The target is ribosome hibernation promoting factor from Gammaproteobacteria.

Target sequence: MQLNVSGHHVEVTESMRDYVGAKVDKIARHFDIVSDVQCILTVEKLRHKAEATAKVNGGTIHCEHTEEDMYAAIDGLVDKLERRVRKYKEKQVDHHARDNQKTRFA

Starting nanobody, numbered sequentially along the chain: QVQLQESGGGLVQAGGSLRLSCAASGNTSSINYMGWYRQAPGKEREFVAGIAGSRTSYADSVKGRFTISRDNAKNTVYLQMNSLKPEDTAVYYCAADDGRQAKEYWGQGTQVTVSS

Co-folded model of the target and the binder:
């Protein structure tokens, strides 16, 4: 899994990069379908937005979250990303089970 | 504006334990993140563990052996280091980050030496 973290109107600190990295890496190892994640941390006035686009088998997942503190924004982002990746993997498993059934009447 | 002071380093036998402390002082009300980093001679500084709010993160090399915790009343973060290995020998640094201003603060470091 490859991770890129960039900032828009904010200089991403070593702490922010490591915080995002540790949490995203945990998701990617747990749900072995994630290959690349692009994270963008944005500050506009009091709004701190964390967003991620994750490449998964056969698609992409985009999530974002905004708070008044960047670490809170990252926490919300990671929660959303984990839920979306889990749901995506569960749909893939369900589709594989259905594909293995050769006879199906709609 | 924020000062960090580490303590608790020292010499310990492999398999032993140490507890590091980092006390934050000054204008700490907006500090959300605190973390521990380490740097061995001739190597780049590396992330060890971090805490923001009640959520923690760990480097793979220390998972299951190290525990980060925080006492908000004392503005202090701790690193409990168990099952220490010679590879854990490094200067350990405390960092704090103001998540609203992207302002990072660093302590002076405390030496941890693990002998075989």
């Amino acid at each position: 899994m490859q991770l890129n973290v960039s900032g828009h109107h904010v200089e991403v600190t070593e702490s922010m990069r490591d915080y995002v990295g540790a949490k995203v890496d945990k998701i990617a190892r747990h749900f072995d379908i994630v290959s690349d994640v692009q994270c963008i941390l944005t500050v506009e006035k009091l709004r701190h937005k964390a967003e991620a686009t994750a490449k998964v088998n056969g698609g992409t997942i985009h999530c974002e979250h905004t708070e008044e503190d960047m670490y809170a924004a990252i926490d919300g982002l990671v929660d959303k990303l984990e839920r979306r990746v889990r749901k995506y993997k569960e749909k893939q498993v369900d589709h594989h089970a259905r594909d293995n059934q050769k006879t199906r009447f709609a | 504006q924020v000062q960090l002071q580490e303590s608790g380093g020292g010499l310990v036998q492999a398999g032993g334990s140490l507890r590091l402390s980092c006390a934050a002082s000054g204008n700490t009300s907006s500090i959300n993140y605190m973390g521990w980093y380490r740097q061995a001679p001739g190597k780049e500084r590396e992330f060890v563990a971090g805490i923001a709010g009640s959520r923690t993160s760990y480097a793979d090399s220390v998972k299951g052996r190290f525990t980060i915790s925080r006492d908000n009343a004392k503005n202090t973060v701790y690193l409990q280091m168990n099952s220490l290995k010679p590879e854990d020998t490094a200067v350990y640094y405390c960092a704090a980050d103001d998540g609203r201003q992207a302002k990072e603060y660093w302590g002076q470091g405390t030496q941890v030496t693990v002998s075989s």

All structures and outcomes here come from comparing computed complexes, and none is measured.

## Step 1: A102→R

Binder A102, in CDR3, grazes target V10, E11, T13 and M16. Under A102→R, predicted affinity moves downward, so the starting design remains the parent sequence.

The arginine only brushes target E11, and the hydrogen bonds from binder Y37 to target S15 and from the binder R100 backbone to target H48 disappear. A long, charged side chain probably fits poorly beside this partly nonpolar patch.

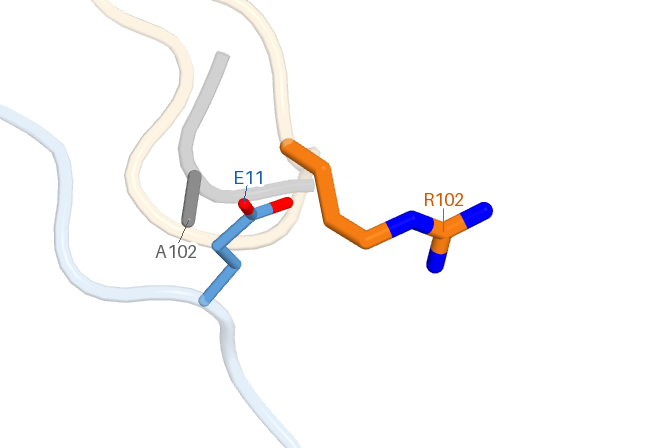
A102→R near target E11, with the old binder laid onto the new pose, the old side chain gray, the new one orange and target residues blue. The close-ups each come from a single predicted structure, whose polar contacts are dashed; the description keeps to bonds found in a majority of the models.

## Step 2: Y33→W

Binder Y33, in CDR1, rests against target S15, Y19 and Y71. The Y33→W variant is predicted to bind less avidly than the parent sequence and is dropped.

Tryptophan touches the same residues, while target S15 trades its hydrogen bond with binder Y37 for one with binder D97. The larger ring may be awkward here, but the contacts offer no clear explanation.

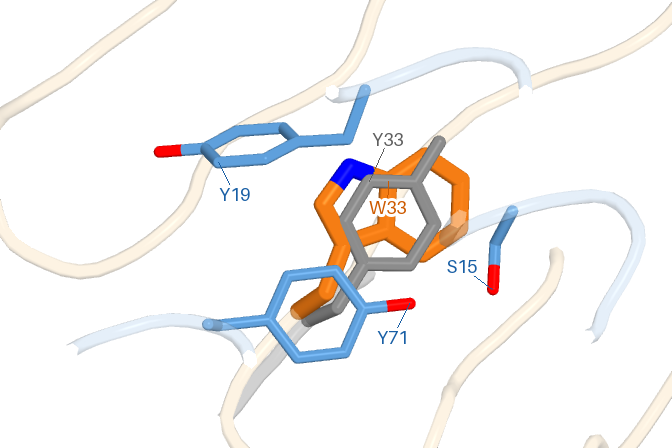
Y33→W with target S15, Y19 and Y71.

## Step 3: Y33→F + A52→P

Binder Y33 shares target Y19 and Y71 with binder A52 of CDR2. For Y33→F + A52→P, predicted affinity falls steeply, and neither replacement is kept.

No reliable pose emerges, so new contacts cannot be read. Phenylalanine removes only a hydroxyl, whereas proline constrains the backbone and could distort CDR2, but their effects are not separated.

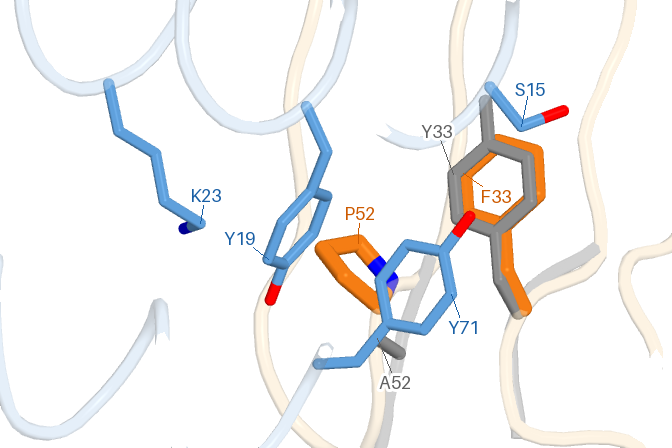
Y33→F + A52→P laid onto the earlier design's pose, with target S15, Y19, K23 and Y71.

## Step 4: Y33→I + R100→S

Binder Y33 lies against the target's tyrosines. In CDR3, binder R100 forms a salt bridge with target E68, leans on D69 and bonds to H48 through its backbone. The predicted outcome of Y33→I + R100→S is a greatly destabilized complex, so the parent sequence stands.

The binder's placement becomes uncertain. Losing a flat aromatic ring, or a positive charge beside an acidic loop, could each be responsible.

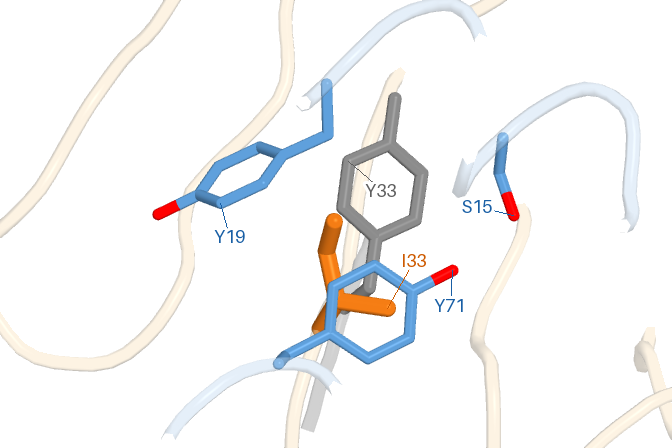
Y33→I with target S15, Y19 and Y71.

## Step 5: A52→E + A95→I + R100→I

Binder A52 contacts target Y19 and Y71, binder A95 in CDR3 skims target S15, and binder R100 pairs with target E68. Under A52→E + A95→I + R100→I, predicted affinity moves sharply downward, and the set is discarded.

There is no trustworthy pose to inspect. A charge against aromatic rings, added bulk at 95 and the removal of a salt bridge are all plausible costs.

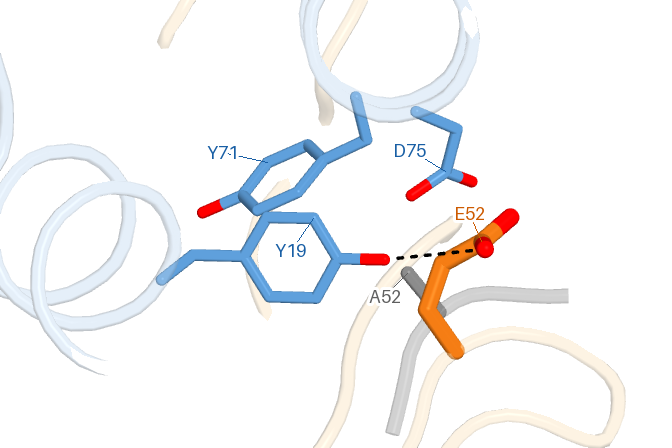
A52→E with target Y19, Y71 and D75.

## Step 6: T56→S + G99→T

Binder T56, in CDR2, has only a glancing contact with target K23, while G99, in CDR3, makes a backbone-to-backbone hydrogen bond with target M70. The T56→S + G99→T variant is expected to bind far less avidly than the parent sequence, which is retained.

The complex cannot be modelled with confidence. Glycine lets backbones approach closely, which branched threonine may prevent, although T56→S could also contribute.

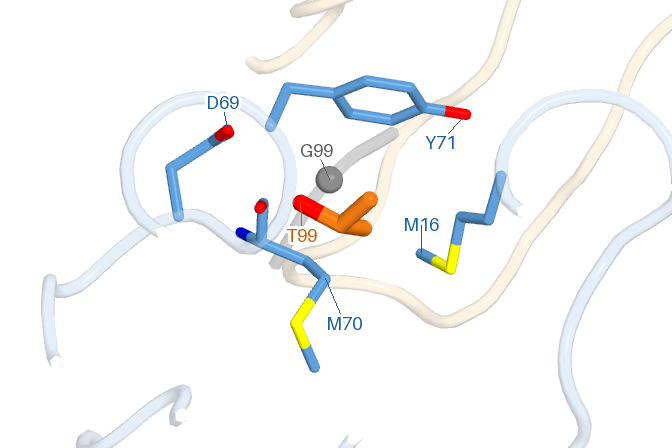
G99→T laid onto the earlier design's pose, with target M16, D69, M70 and Y71.

## Step 7: S57→T + D97→S

Binder S57, in CDR2, lightly touches target Y19, A22 and K23. Binder D97, in CDR3, hydrogen-bonds to target T13 and Y71 and also contacts S15. For S57→T + D97→S, predicted affinity falls, and the parent sequence is unchanged.

T57 gains a hydrogen bond to target K23, while S97 holds only target Y71. Binder Y37 loses its bond to target S15, and binder F47 leaves target D18. These losses may outweigh the gain, but neither replacement can be singled out.

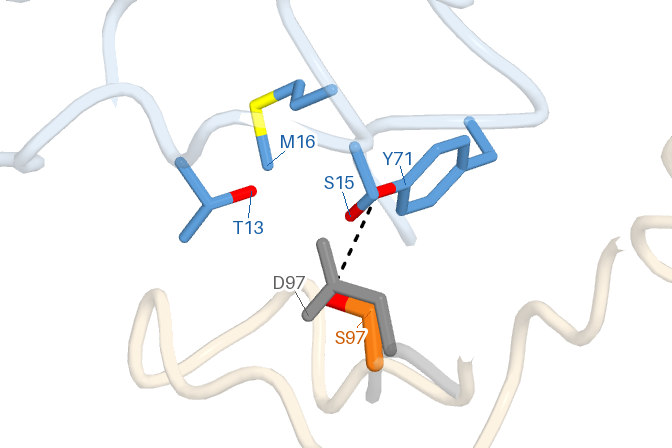
D97→S with target T13, S15, M16 and Y71.

## Step 8: N32→S

Binder N32, in CDR1, presses against target D69 and hydrogen-bonds to it. N32→S is predicted to stabilize the complex, and this variant becomes the parent sequence.

Serine preserves the hydrogen bond with a shorter side chain, perhaps easing the fit against the target's loop. The contacts alone do not explain the gain. Binder Y37 again loses its bond to target S15, so that bond appears dispensable.

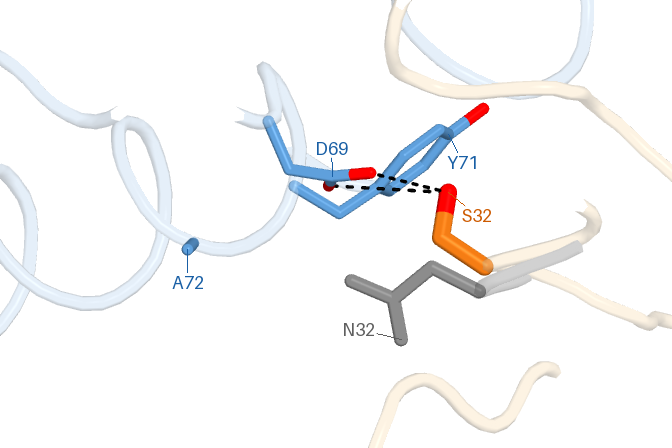
N32→S with target D69, Y71 and A72.

## Step 9: R55→H

In the parent sequence, CDR2 residue R55 forms salt bridges with target D75 and D79. Under R55→H, predicted affinity moves downward, so arginine stays.

Histidine still lies against target D75 but makes neither salt bridge. Shorter and mostly uncharged at neutral pH, it is probably a poor partner for this acidic stretch of helix.

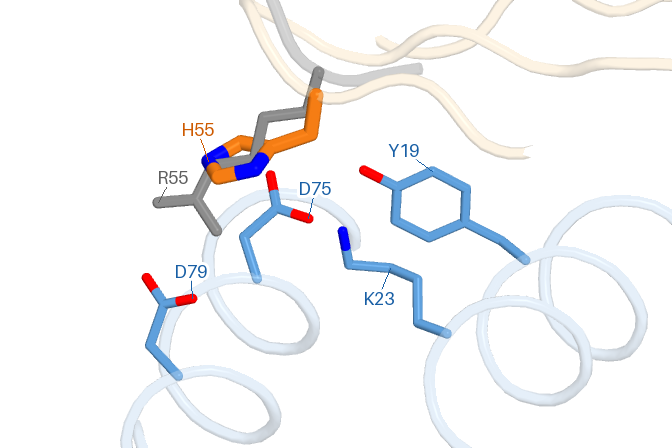
R55→H with target Y19, K23, D75 and D79.

## Step 10: S57→A + R100→K + A102→H

Binder S57 now skims target Y19 and A22, binder R100 contacts target E68 and bonds to H48 through its backbone, and binder A102 rests on target M16. The S57→A + R100→K + A102→H variant is predicted to bind more avidly than the parent sequence and takes its place.

A57 settles against target Y19 and K23. K100 keeps the backbone bond and lies along target E68 and D69. H102 nestles among target V10, M16, V43, H48 and M70, with a hydrogen bond to H48. A compact ring that both fills space and bonds is an appealing explanation, though the credit belongs to the set.

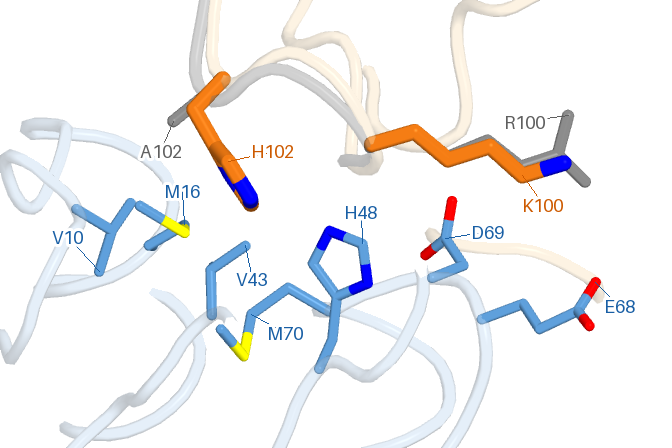
R100→K + A102→H with target V10, M16, V43, H48, E68, D69 and M70.

## Step 11: D97→W + H102→F

Binder D97 bonds to target T13 and Y71, and binder H102 occupies the patch around target M16 and H48. For D97→W + H102→F, predicted affinity falls a long way, and both replacements are rejected.

W97 contacts target T13, M16 and Y71 without hydrogen bonds. F102 touches only target V43 and H48, and its ring cannot replace histidine's hydrogen bond. Binder G99 also loses its bond to target M70, suggesting that the added bulk displaces CDR3.

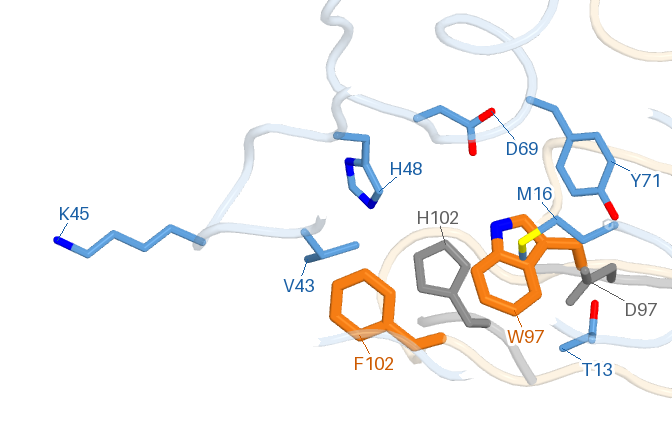
D97→W + H102→F with target T13, M16, V43, K45, H48, D69 and Y71.

## Step 12: T56→E + G99→L

Both binder residues bond through their backbones, T56 to target K23 and G99 to target M70. The computed outcome of T56→E + G99→L is a much less stable complex, and the parent sequence carries on.

E56 keeps its bond. L99 touches target M70 and Y71 but loses the backbone pairing, and neighboring binder K100 comes away from target H48, E68 and D69. A side chain at 99 probably pushes the loop outward, though it is not tested alone.

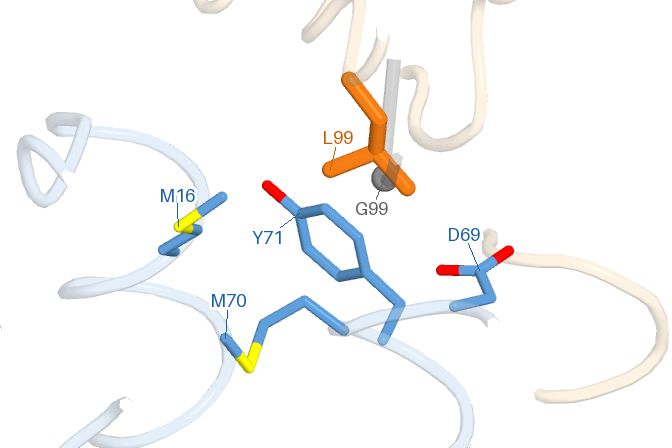
G99→L with target M16, D69, M70 and Y71.

## Step 13: Y33→F + D97→A

Binder Y33 and D97 both contact target S15 and Y71, with D97 hydrogen-bonded to target T13 and Y71. Under Y33→F + D97→A, predicted affinity moves upward, giving a new parent sequence.

F33 retains tyrosine's contacts, and A97 simply rests on target Y71. Binder G99 gains a backbone bond to target H48, and binder Y37 switches its bond from target S15 to D18. Burying polar groups costs them their water, so shedding a hydroxyl and a carboxylate may repay the lost bonds. The gain also points toward proline as the difficulty in step 3.

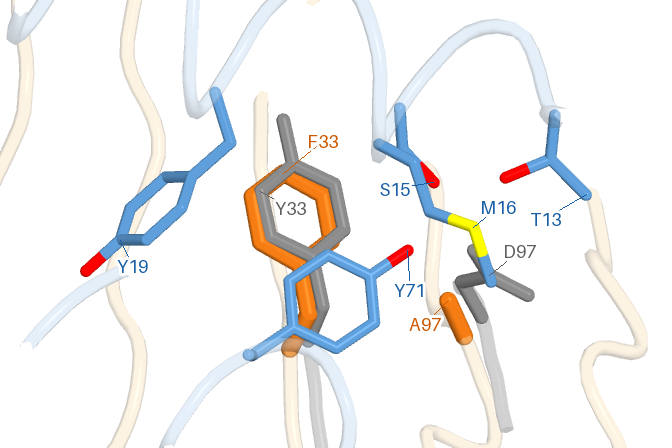
Y33→F + D97→A with target T13, S15, M16, Y19 and Y71.

## Step 14: R55→K + A97→F

Binder R55 touches target D75 and pairs with D79, while binder A97 sits against target Y71. The R55→K + A97→F variant is expected to bind less avidly than the parent sequence and is set aside.

K55 preserves arginine's contacts. F97 reaches target T13 and M16 as well as Y71, but binder G99 loses its bonds to target H48 and M70. As in step 11, a large ring at 97 may dislodge CDR3, although a cost from lysine is not excluded.

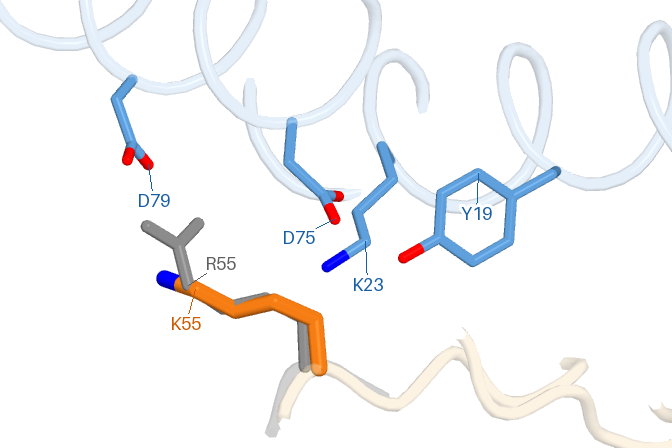
R55→K with target Y19, K23, D75 and D79.

## Step 15: A57→K

Binder A57 fits against target Y19 and K23. For A57→K, predicted affinity falls markedly, so alanine remains.

Lysine contacts target A22 instead. Binder F47 loses its contact with target A22, binder D60 its packing on target R29, and binder E104 its bond to target T13. The site probably lacks room for a long side chain, and nearby target K23 and K26 may repel the added charge.

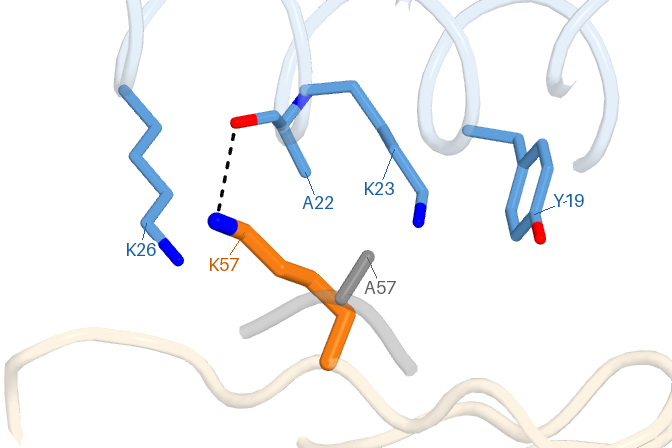
A57→K with target Y19, A22, K23 and K26.

## Step 16: S32→A + A57→Q + G99→S

Binder S32 bonds to target D69, binder A57 lies against target Y19 and K23, and the binder G99 backbone bonds to target H48 and M70. S32→A + A57→Q + G99→S is predicted to destabilize the complex severely and is not adopted.

No dependable pose results. Removing the hydroxyl at 32, lengthening 57 and adding a side chain at 99 could each contribute.

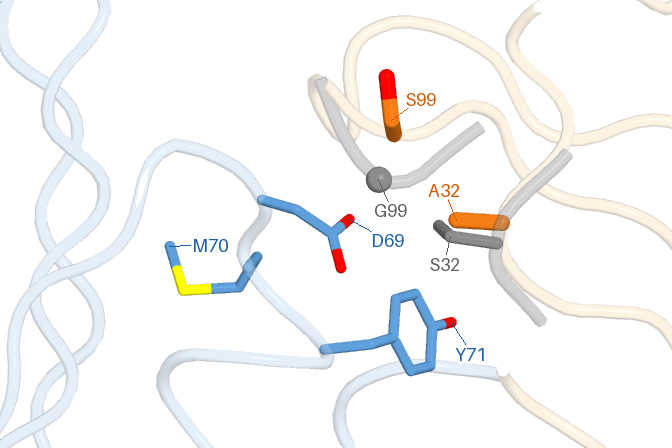
S32→A + G99→S with target D69, M70 and Y71.

## What this target wants from a binder

The best design comes from step 13 and carries N32→S + Y33→F + S57→A + D97→A + R100→K + A102→H. Its modelled interface is confident, and its predicted binding is far better than the starting nanobody's.

Final sequence: QVQLQESGGGLVQAGGSLRLSCAASGNTSSISFMGWYRQAPGKEREFVAGIAGSRTAYADSVKGRFTISRDNAKNTVYLQMNSLKPEDTAVYYCAAADGKQHKEYWGQGTQVTVSS

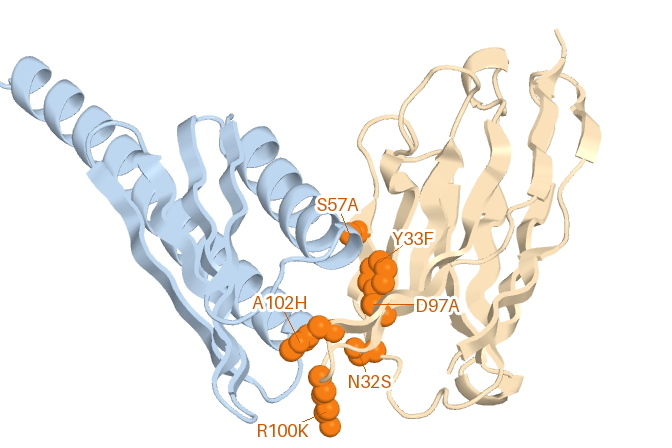
The whole final complex, with the target pale blue, the binder pale orange and side chains that differ from the start as orange spheres.

Around target Y19 and Y71, the predictions favor a modest aromatic ring at binder 33 and small side chains at 52, 57 and 97, with alanine preferred among those tried. At the target's acidic sites, they favor serine at binder 32 beside D69, arginine at 55 beside D75 and D79, and a positive residue at 100 beside E68 and D69. In CDR3, they also favor glycine at 99, bonded to target H48 and M70, and histidine at 102 against target V10, M16, V43 and H48.

Binder Y37, R45, F47, E104 and W106 engage the target from T13 to A22, and binder D60 pairs with target R29. None of these is varied, so their best side chains are unknown.

The predictions argue against tryptophan at binder 33, histidine at 55, lysine at 57 and arginine at 102. On evidence from combined replacements only, they also discourage proline or glutamate at 52, large rings at 97, any side chain at 99 and loss of charge at 100. Extra contacts seem to offer little when they cost CDR3 its backbone bonds to the target.